# Mutations in a minibinder against a Duganella DUF3617 family protein

The target was a DUF3617 family protein from Duganella.

Target sequence: MFIKRLMFASLIVSPMLVSAATVQCPAFIPASAIQLSDTQAGWVPYVASPLYLHAAAPMSGPPEMKGDLADFKESRSKKEWSYTYALEGTFPQGKWLQCTYGERNQVTLSRRLPDDTQECKFTYRKGAKAGQHDITTLCR

Starting binder sequence: ESKVTTSEEDGYYIIKLSYIENGKPKANIFKVYLGISNAREQLERILKKQKDPEVRKEIKKLLKKLDELQ

Predicted complex (target, then binder):
Amino acid sequence: MFIKRLMFASLIVSPMLVSAATVQCPAFIPASAIQLSDTQAGWVPYVASPLYLHAAAPMSGPPEMKGDLADFKESRSKKEWSYTYALEGTFPQGKWLQCTYGERNQVTLSRRLPDDTQECKFTYRKGAKAGQHDITTLCR
Amino acid sequence: ESKVTTSEEDGYYIIKLSYIENGKPKANIFKVYLGISNAREQLERILKKQKDPEVRKEIKKLLKKLDELQ
């Protein structure tokens, strides 16, 4: 006497979220990724520690243009603060995300955002290290 | 009620319009470095959108200072 098991076809297809998801700043630059070039003869360079994420902001153009955006909104709560930048219109050299590392803004990583980006919000929490911040980026 | 403050930090001119919205402190911040190549474009963009008369006054001062540096 064969018991027919009713097999439920699993229709769970993992949805590929076609994402408006924003690229996030790397949390740190590992020491092994930092290389000093053009050092003076007779000196041996050594990078002893990583650089931790300190800030994030959108920029007008690539990093060499130094196109800091002057206008943003701040919102603060007990554990978080945020900066919101309006990005409407056309930026002749593109809209860029700049991630800044170290307490003295020693190193940046930058990448281009979609040209139709209208706004970016950066939400900060204090990180574990001095000057380190955990930053969530939302651009739309 | 809103309040406008100004300061200078590391060569930046900072104009802060502080207010309370739904019980939370908020601010519009205008942080300007006059040595940057697009400083005039950014100041003019702020002036085009900003309605607060004290902020507009401070932006116009920075435009004048930028003209003196040119």

All structures and binding effects described here, however plausible, were computed rather than measured.

Round 1. With F30→M in place, the binder was predicted to engage the target about as well as the starting design, which remained the template for further mutation. F30, in binder strand 3, had rested against target D71, whereas methionine only grazed target A70 and D71. Binder K31 also lost its contact with target F72. An aromatic ring therefore seemed dispensable at position 30.

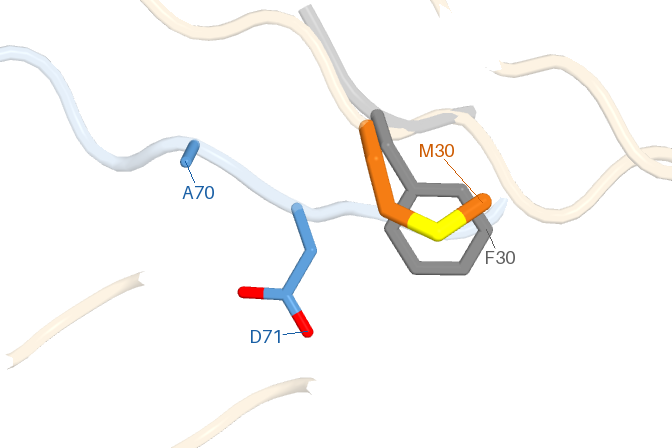
F30→M beside target A70 and D71, with the old side chain in gray, the new one in orange and target residues in blue. Here and below, any dashes link polar atoms that lie close in one sampled model; the text goes by what most predictions agree on, which may be fewer bonds.

Round 2. Once I29→A was introduced, predicted binding became far weaker, and the template was kept. I29, in strand 3, had made a backbone hydrogen bond with target F72 while its side chain lay against target F72 and E74. The alanine variant could not be placed reliably on the target. Since alanine can form the same backbone bond, the missing nonpolar bulk was a likely cause.

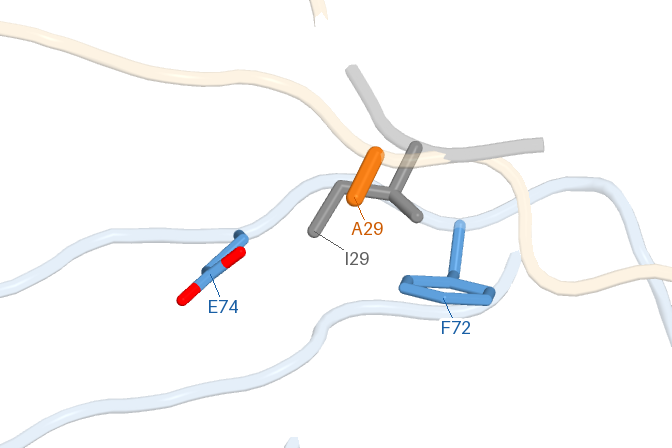
I29→A shown with target F72 and E74.

Round 3. When the binder carried K26→A, its predicted affinity rose sharply, and this variant became the template. K26, in strand 3, had leaned on target S75; alanine only brushed target E74 and S75. Elsewhere, binder E21 gained a salt bridge to target K73, and binder K31 lost contact with target F72. Removing a positive charge near the target strand bearing K73 and R76 may have eased repulsion.

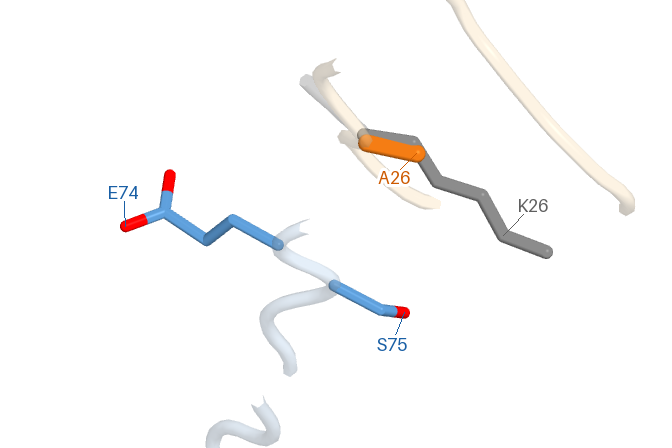
K26→A shown with target E74 and S75.

Round 4. With K31→I in place, the target was engaged far less well in the prediction than by the template, so lysine stayed. K31, in strand 3, had paired its backbone with that of target A70, but the variant had no dependable binding arrangement. A branched, uncharged side chain may suit this site poorly, although no new contacts could be examined to support that idea.

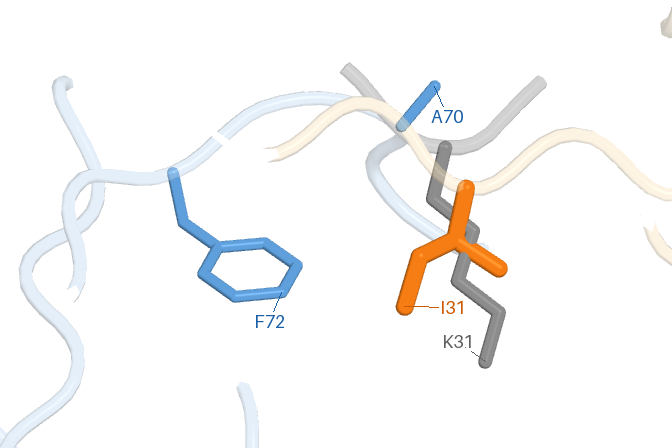
K31→I beside target A70 and F72.

Round 5. Once A27→Y was introduced, the design became a far weaker predicted binder and was set aside. This strand 3 position kept its backbone hydrogen bond to target E74. However, the salt bridge from binder K16 to target E74, the backbone bond from binder P25 to target R76, and the contact of binder I29 with E74 all disappeared. The large ring may have crowded this end of the interface. New contacts from binder loop residues I36 and N38 to target K66 and G67, respectively, did not compensate.

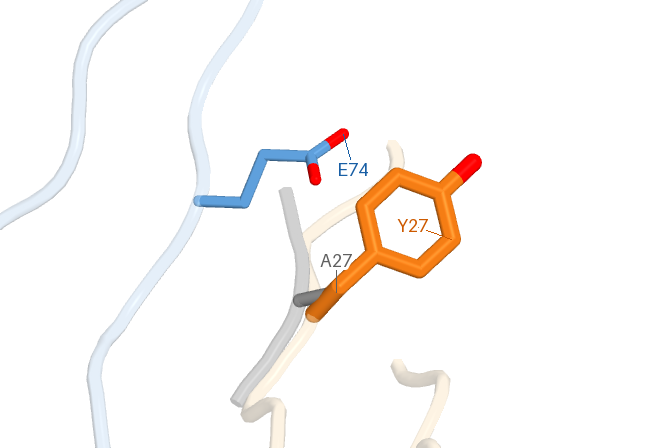
A27→Y shown with target E74.

Round 6. When the binder carried A27→M, its computed affinity fell, and alanine was retained. The backbone bond to target E74 again survived, while binder K16 lost its salt bridge to E74 and binder P25 its backbone bond to target R76. These losses, shared with tyrosine, suggested that a large side chain here disturbed its neighbors.

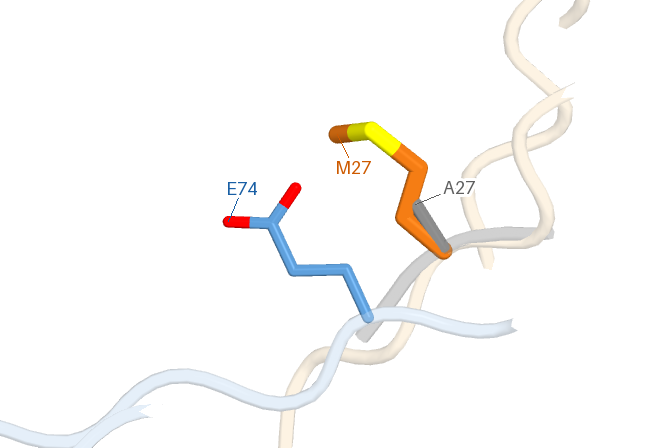
A27→M beside target E74.

Round 7. With P25→E in place, the target was predicted to be engaged better than by the template, and the mutation was carried forward alongside K26→A. Glutamate kept the backbone hydrogen bond that proline had made from strand 3 to target R76. Binder Y12 gained a hydrogen bond to target D68, while binder Q42 stopped packing against target A70. A negative charge near R76 may have helped, although no salt bridge to it appeared.

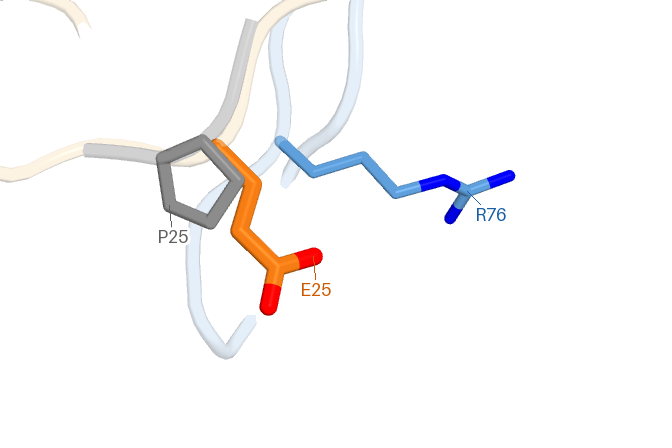
P25→E shown with target R76.

Round 8. Once Q42→L was introduced, modelled binding became far weaker, and the template stood. From helix 1, glutamine had hydrogen-bonded to the backbone of target loop residues D68 and A70. Leucine, whose side chain cannot form such bonds, merely rested against A70. Binder I46 also lost contact with target D71, and binder K49 its salt bridge to target E88, suggesting that the glutamine amide helped seat the helix.

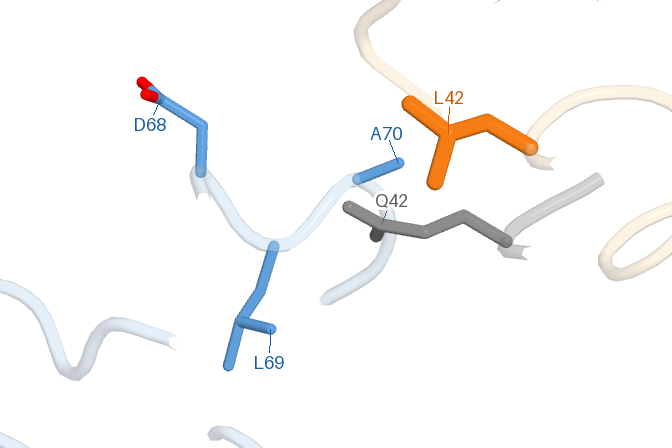
Q42→L with target D68, L69 and A70.

Round 9. When the binder carried A27→S, its predicted affinity dropped steeply, and the mutation was discarded. Serine preserved the backbone bond to target E74, and binder Q42 regained packing against target A70, so the contacts did not explain the loss. Size alone could not account for all the results at position 27; the site may also disfavor a polar hydroxyl.

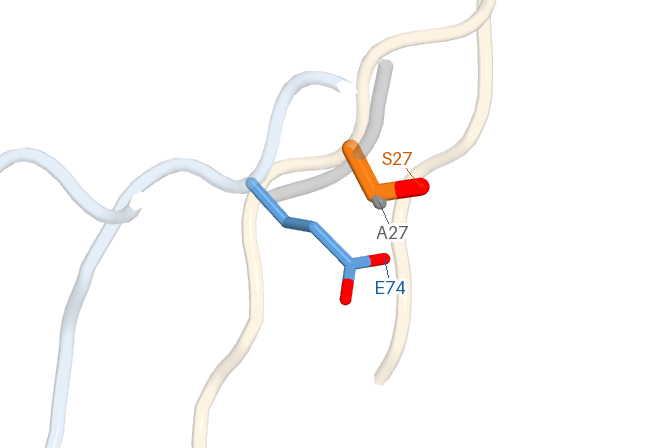
A27→S shown with target E74.

Round 10. With K31→G in place, predicted engagement of the target was far poorer than with the template, which was kept. Glycine maintained the backbone bond to target A70, and binder Q42 gained packing there, but binder Y12 and Q42 both lost their hydrogen bonds to target D68. The flexibility of glycine may have loosened strand 3 and the contacts around it.

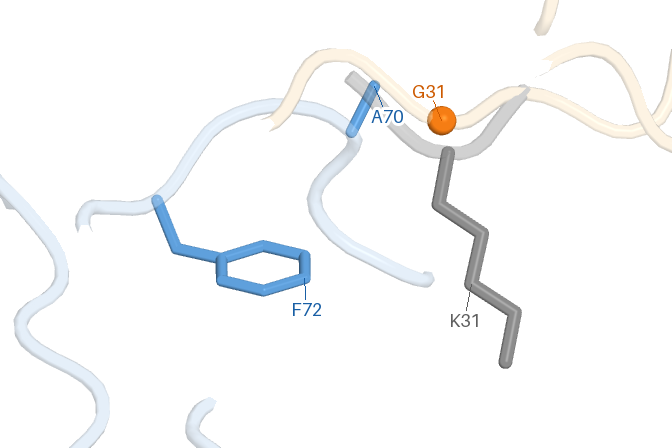
K31→G beside target A70 and F72.

Round 11. Once E25→F was introduced, the design was computed to bind far more weakly, so glutamate stayed. The backbone bond to target R76 persisted and binder Q42 gained packing against target A70, which left the decline unexplained by contacts. Glutamate had outperformed both proline and phenylalanine, consistent with a preference for negative charge near the target arginine.

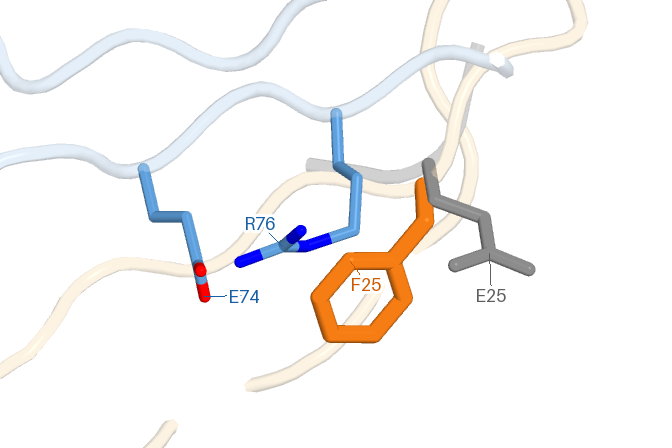
E25→F shown with target E74 and R76.

Round 12. When the binder carried K49→R, its predicted affinity fell, and the template was unchanged. Lysine, in helix 1, had formed a salt bridge with target E88; arginine reached both target D71 and E88. Binder R45 added a salt bridge to E88 and a hydrogen bond to the backbone of target A86, but binder Y12 lost its bond to target D68. The added charge pairs may have been worth less than the arrangement they replaced.

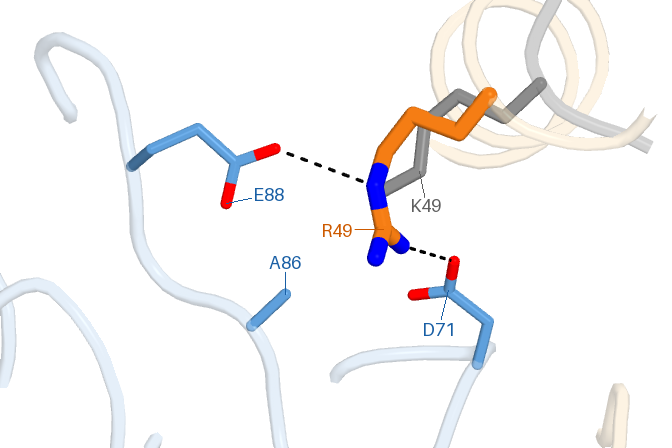
K49→R with target D71, A86 and E88.

Round 13. With I46→L in place, the target was modelled as far less well engaged than by the template, and isoleucine was retained. Both side chains reached from helix 1 to target D71. With leucine, however, binder Q42 lost its hydrogen bonds to the backbone of target D68 and A70, and binder Y12 its bond to D68. The different branching may have shifted the helix enough to misalign these polar groups.

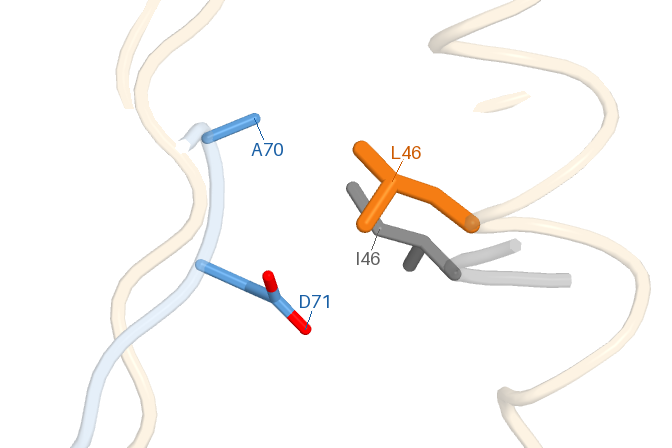
I46→L beside target A70 and D71.

Round 14. Once I29→P was introduced, the design became a far weaker predicted binder and was dropped. No trustworthy model of the complex emerged. Proline lacks the backbone amide hydrogen used in strand pairing and tends to distort strands, so it probably compromised both the bond that isoleucine had made to target F72 and its packing against target F72 and E74.

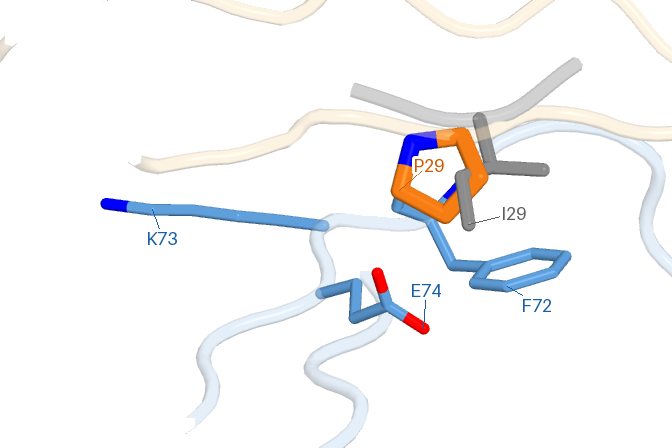
I29→P, overlaid on the pose of the template, with target F72, K73 and E74.

Round 15. When the binder carried K31→W, its computed affinity declined, and lysine was kept. Tryptophan held the backbone bond to target A70 and added contact with target F72. Binder R45 gained a salt bridge to target E88 and a hydrogen bond to its backbone, while binder Y12 lost its bond to target D68. Isoleucine, glycine and tryptophan all removed a positive charge, which may have mattered near the acidic target residues D68 and D71.

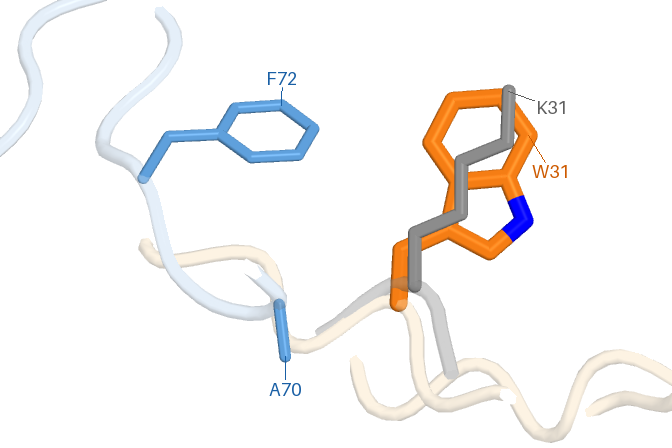
K31→W shown with target A70 and F72.

Round 16. With I29→F in place, the target was predicted to be engaged less well than by the template, so the mutation was not adopted. Phenylalanine reproduced the backbone bond to target F72 and the packing against target F72 and E74. Binder K16 lost its salt bridge to E74, although binder R45 gained one to target E88. Nonpolar bulk apparently preserved the interface better than alanine or proline, but the ring seemed a poorer fit than isoleucine.

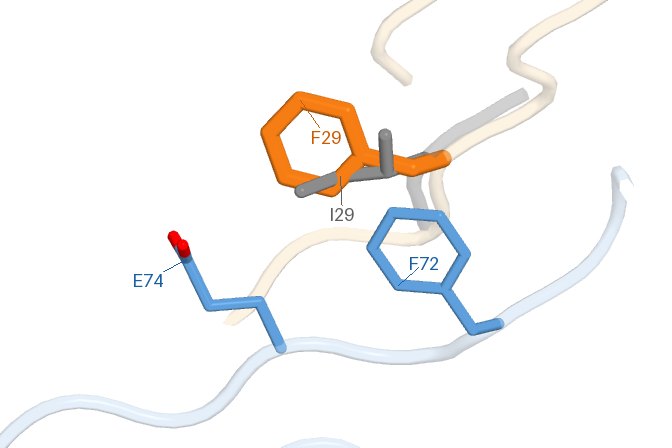
I29→F beside target F72 and E74.

Round 17. Once S37→Y was introduced, the design became a tighter predicted binder and replaced the template. Serine, in a binder loop, had made no lasting contact with the target. Tyrosine hydrogen-bonded to the side chain and backbone of target S60 and lay against target M65 and G67, while binder Q42 gained contact with target L69. The ring probably spanned a gap that serine could not, supplying packing and bringing a hydroxyl within reach of S60.

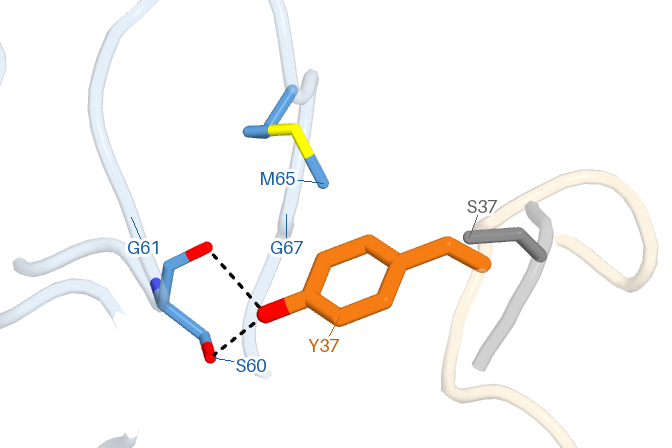
S37→Y with target S60, G61, M65 and G67.

The best design overall combined P25→E, K26→A and S37→Y. It was predicted to bind far better than the starting design, and its interface was modelled with confidence.

Final binder sequence: ESKVTTSEEDGYYIIKLSYIENGKEAANIFKVYLGIYNAREQLERILKKQKDPEVRKEIKKLLKKLDELQ

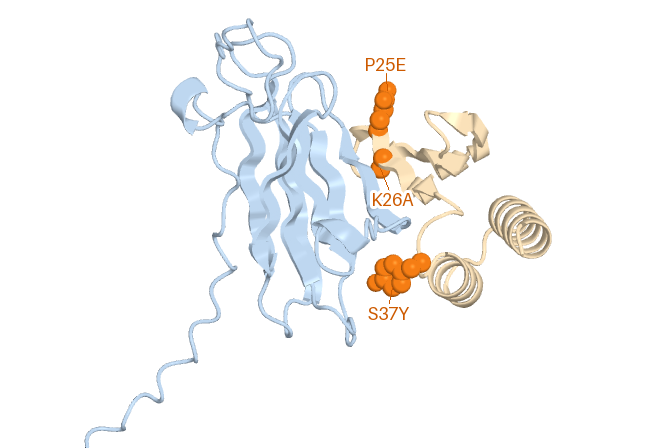
The whole final complex, with the target in pale blue, the binder in pale orange and side chains that differ from the start as orange spheres.

The predictions favored a binder strand paired with the target backbone, joining binder positions 25, 27, 29 and 31 to target R76, E74, F72 and A70, respectively. Side chains mattered even where those bonds survived. The preferred residues were acidic glutamate at 25, small nonpolar alanine at 26 and 27, branched hydrophobic isoleucine at 29 and positively charged lysine at 31. Position 30 accepted either phenylalanine or methionine.

Around this strand, the models favored a glutamine amide at binder position 42 to bond with the backbone of target D68 and A70, isoleucine at 46 against target D71, and lysine at 49, which paired with D71 in the final complex and with target E88 earlier. Binder Y37 extended the interface to target S60, M65 and G67. Binder Y12, K16 and E21 supplied polar links to target D68, E74 and K73, respectively, though none was itself mutated.

The predictions argued against bulk or a hydroxyl at binder position 27, alanine, proline or a ring at 29, uncharged replacements at 25 and 31, and loss of the amide at 42. Even the conservative I46→L and K49→R were disfavored, and added contacts often failed to help when existing bonds to target D68 or E74 were lost.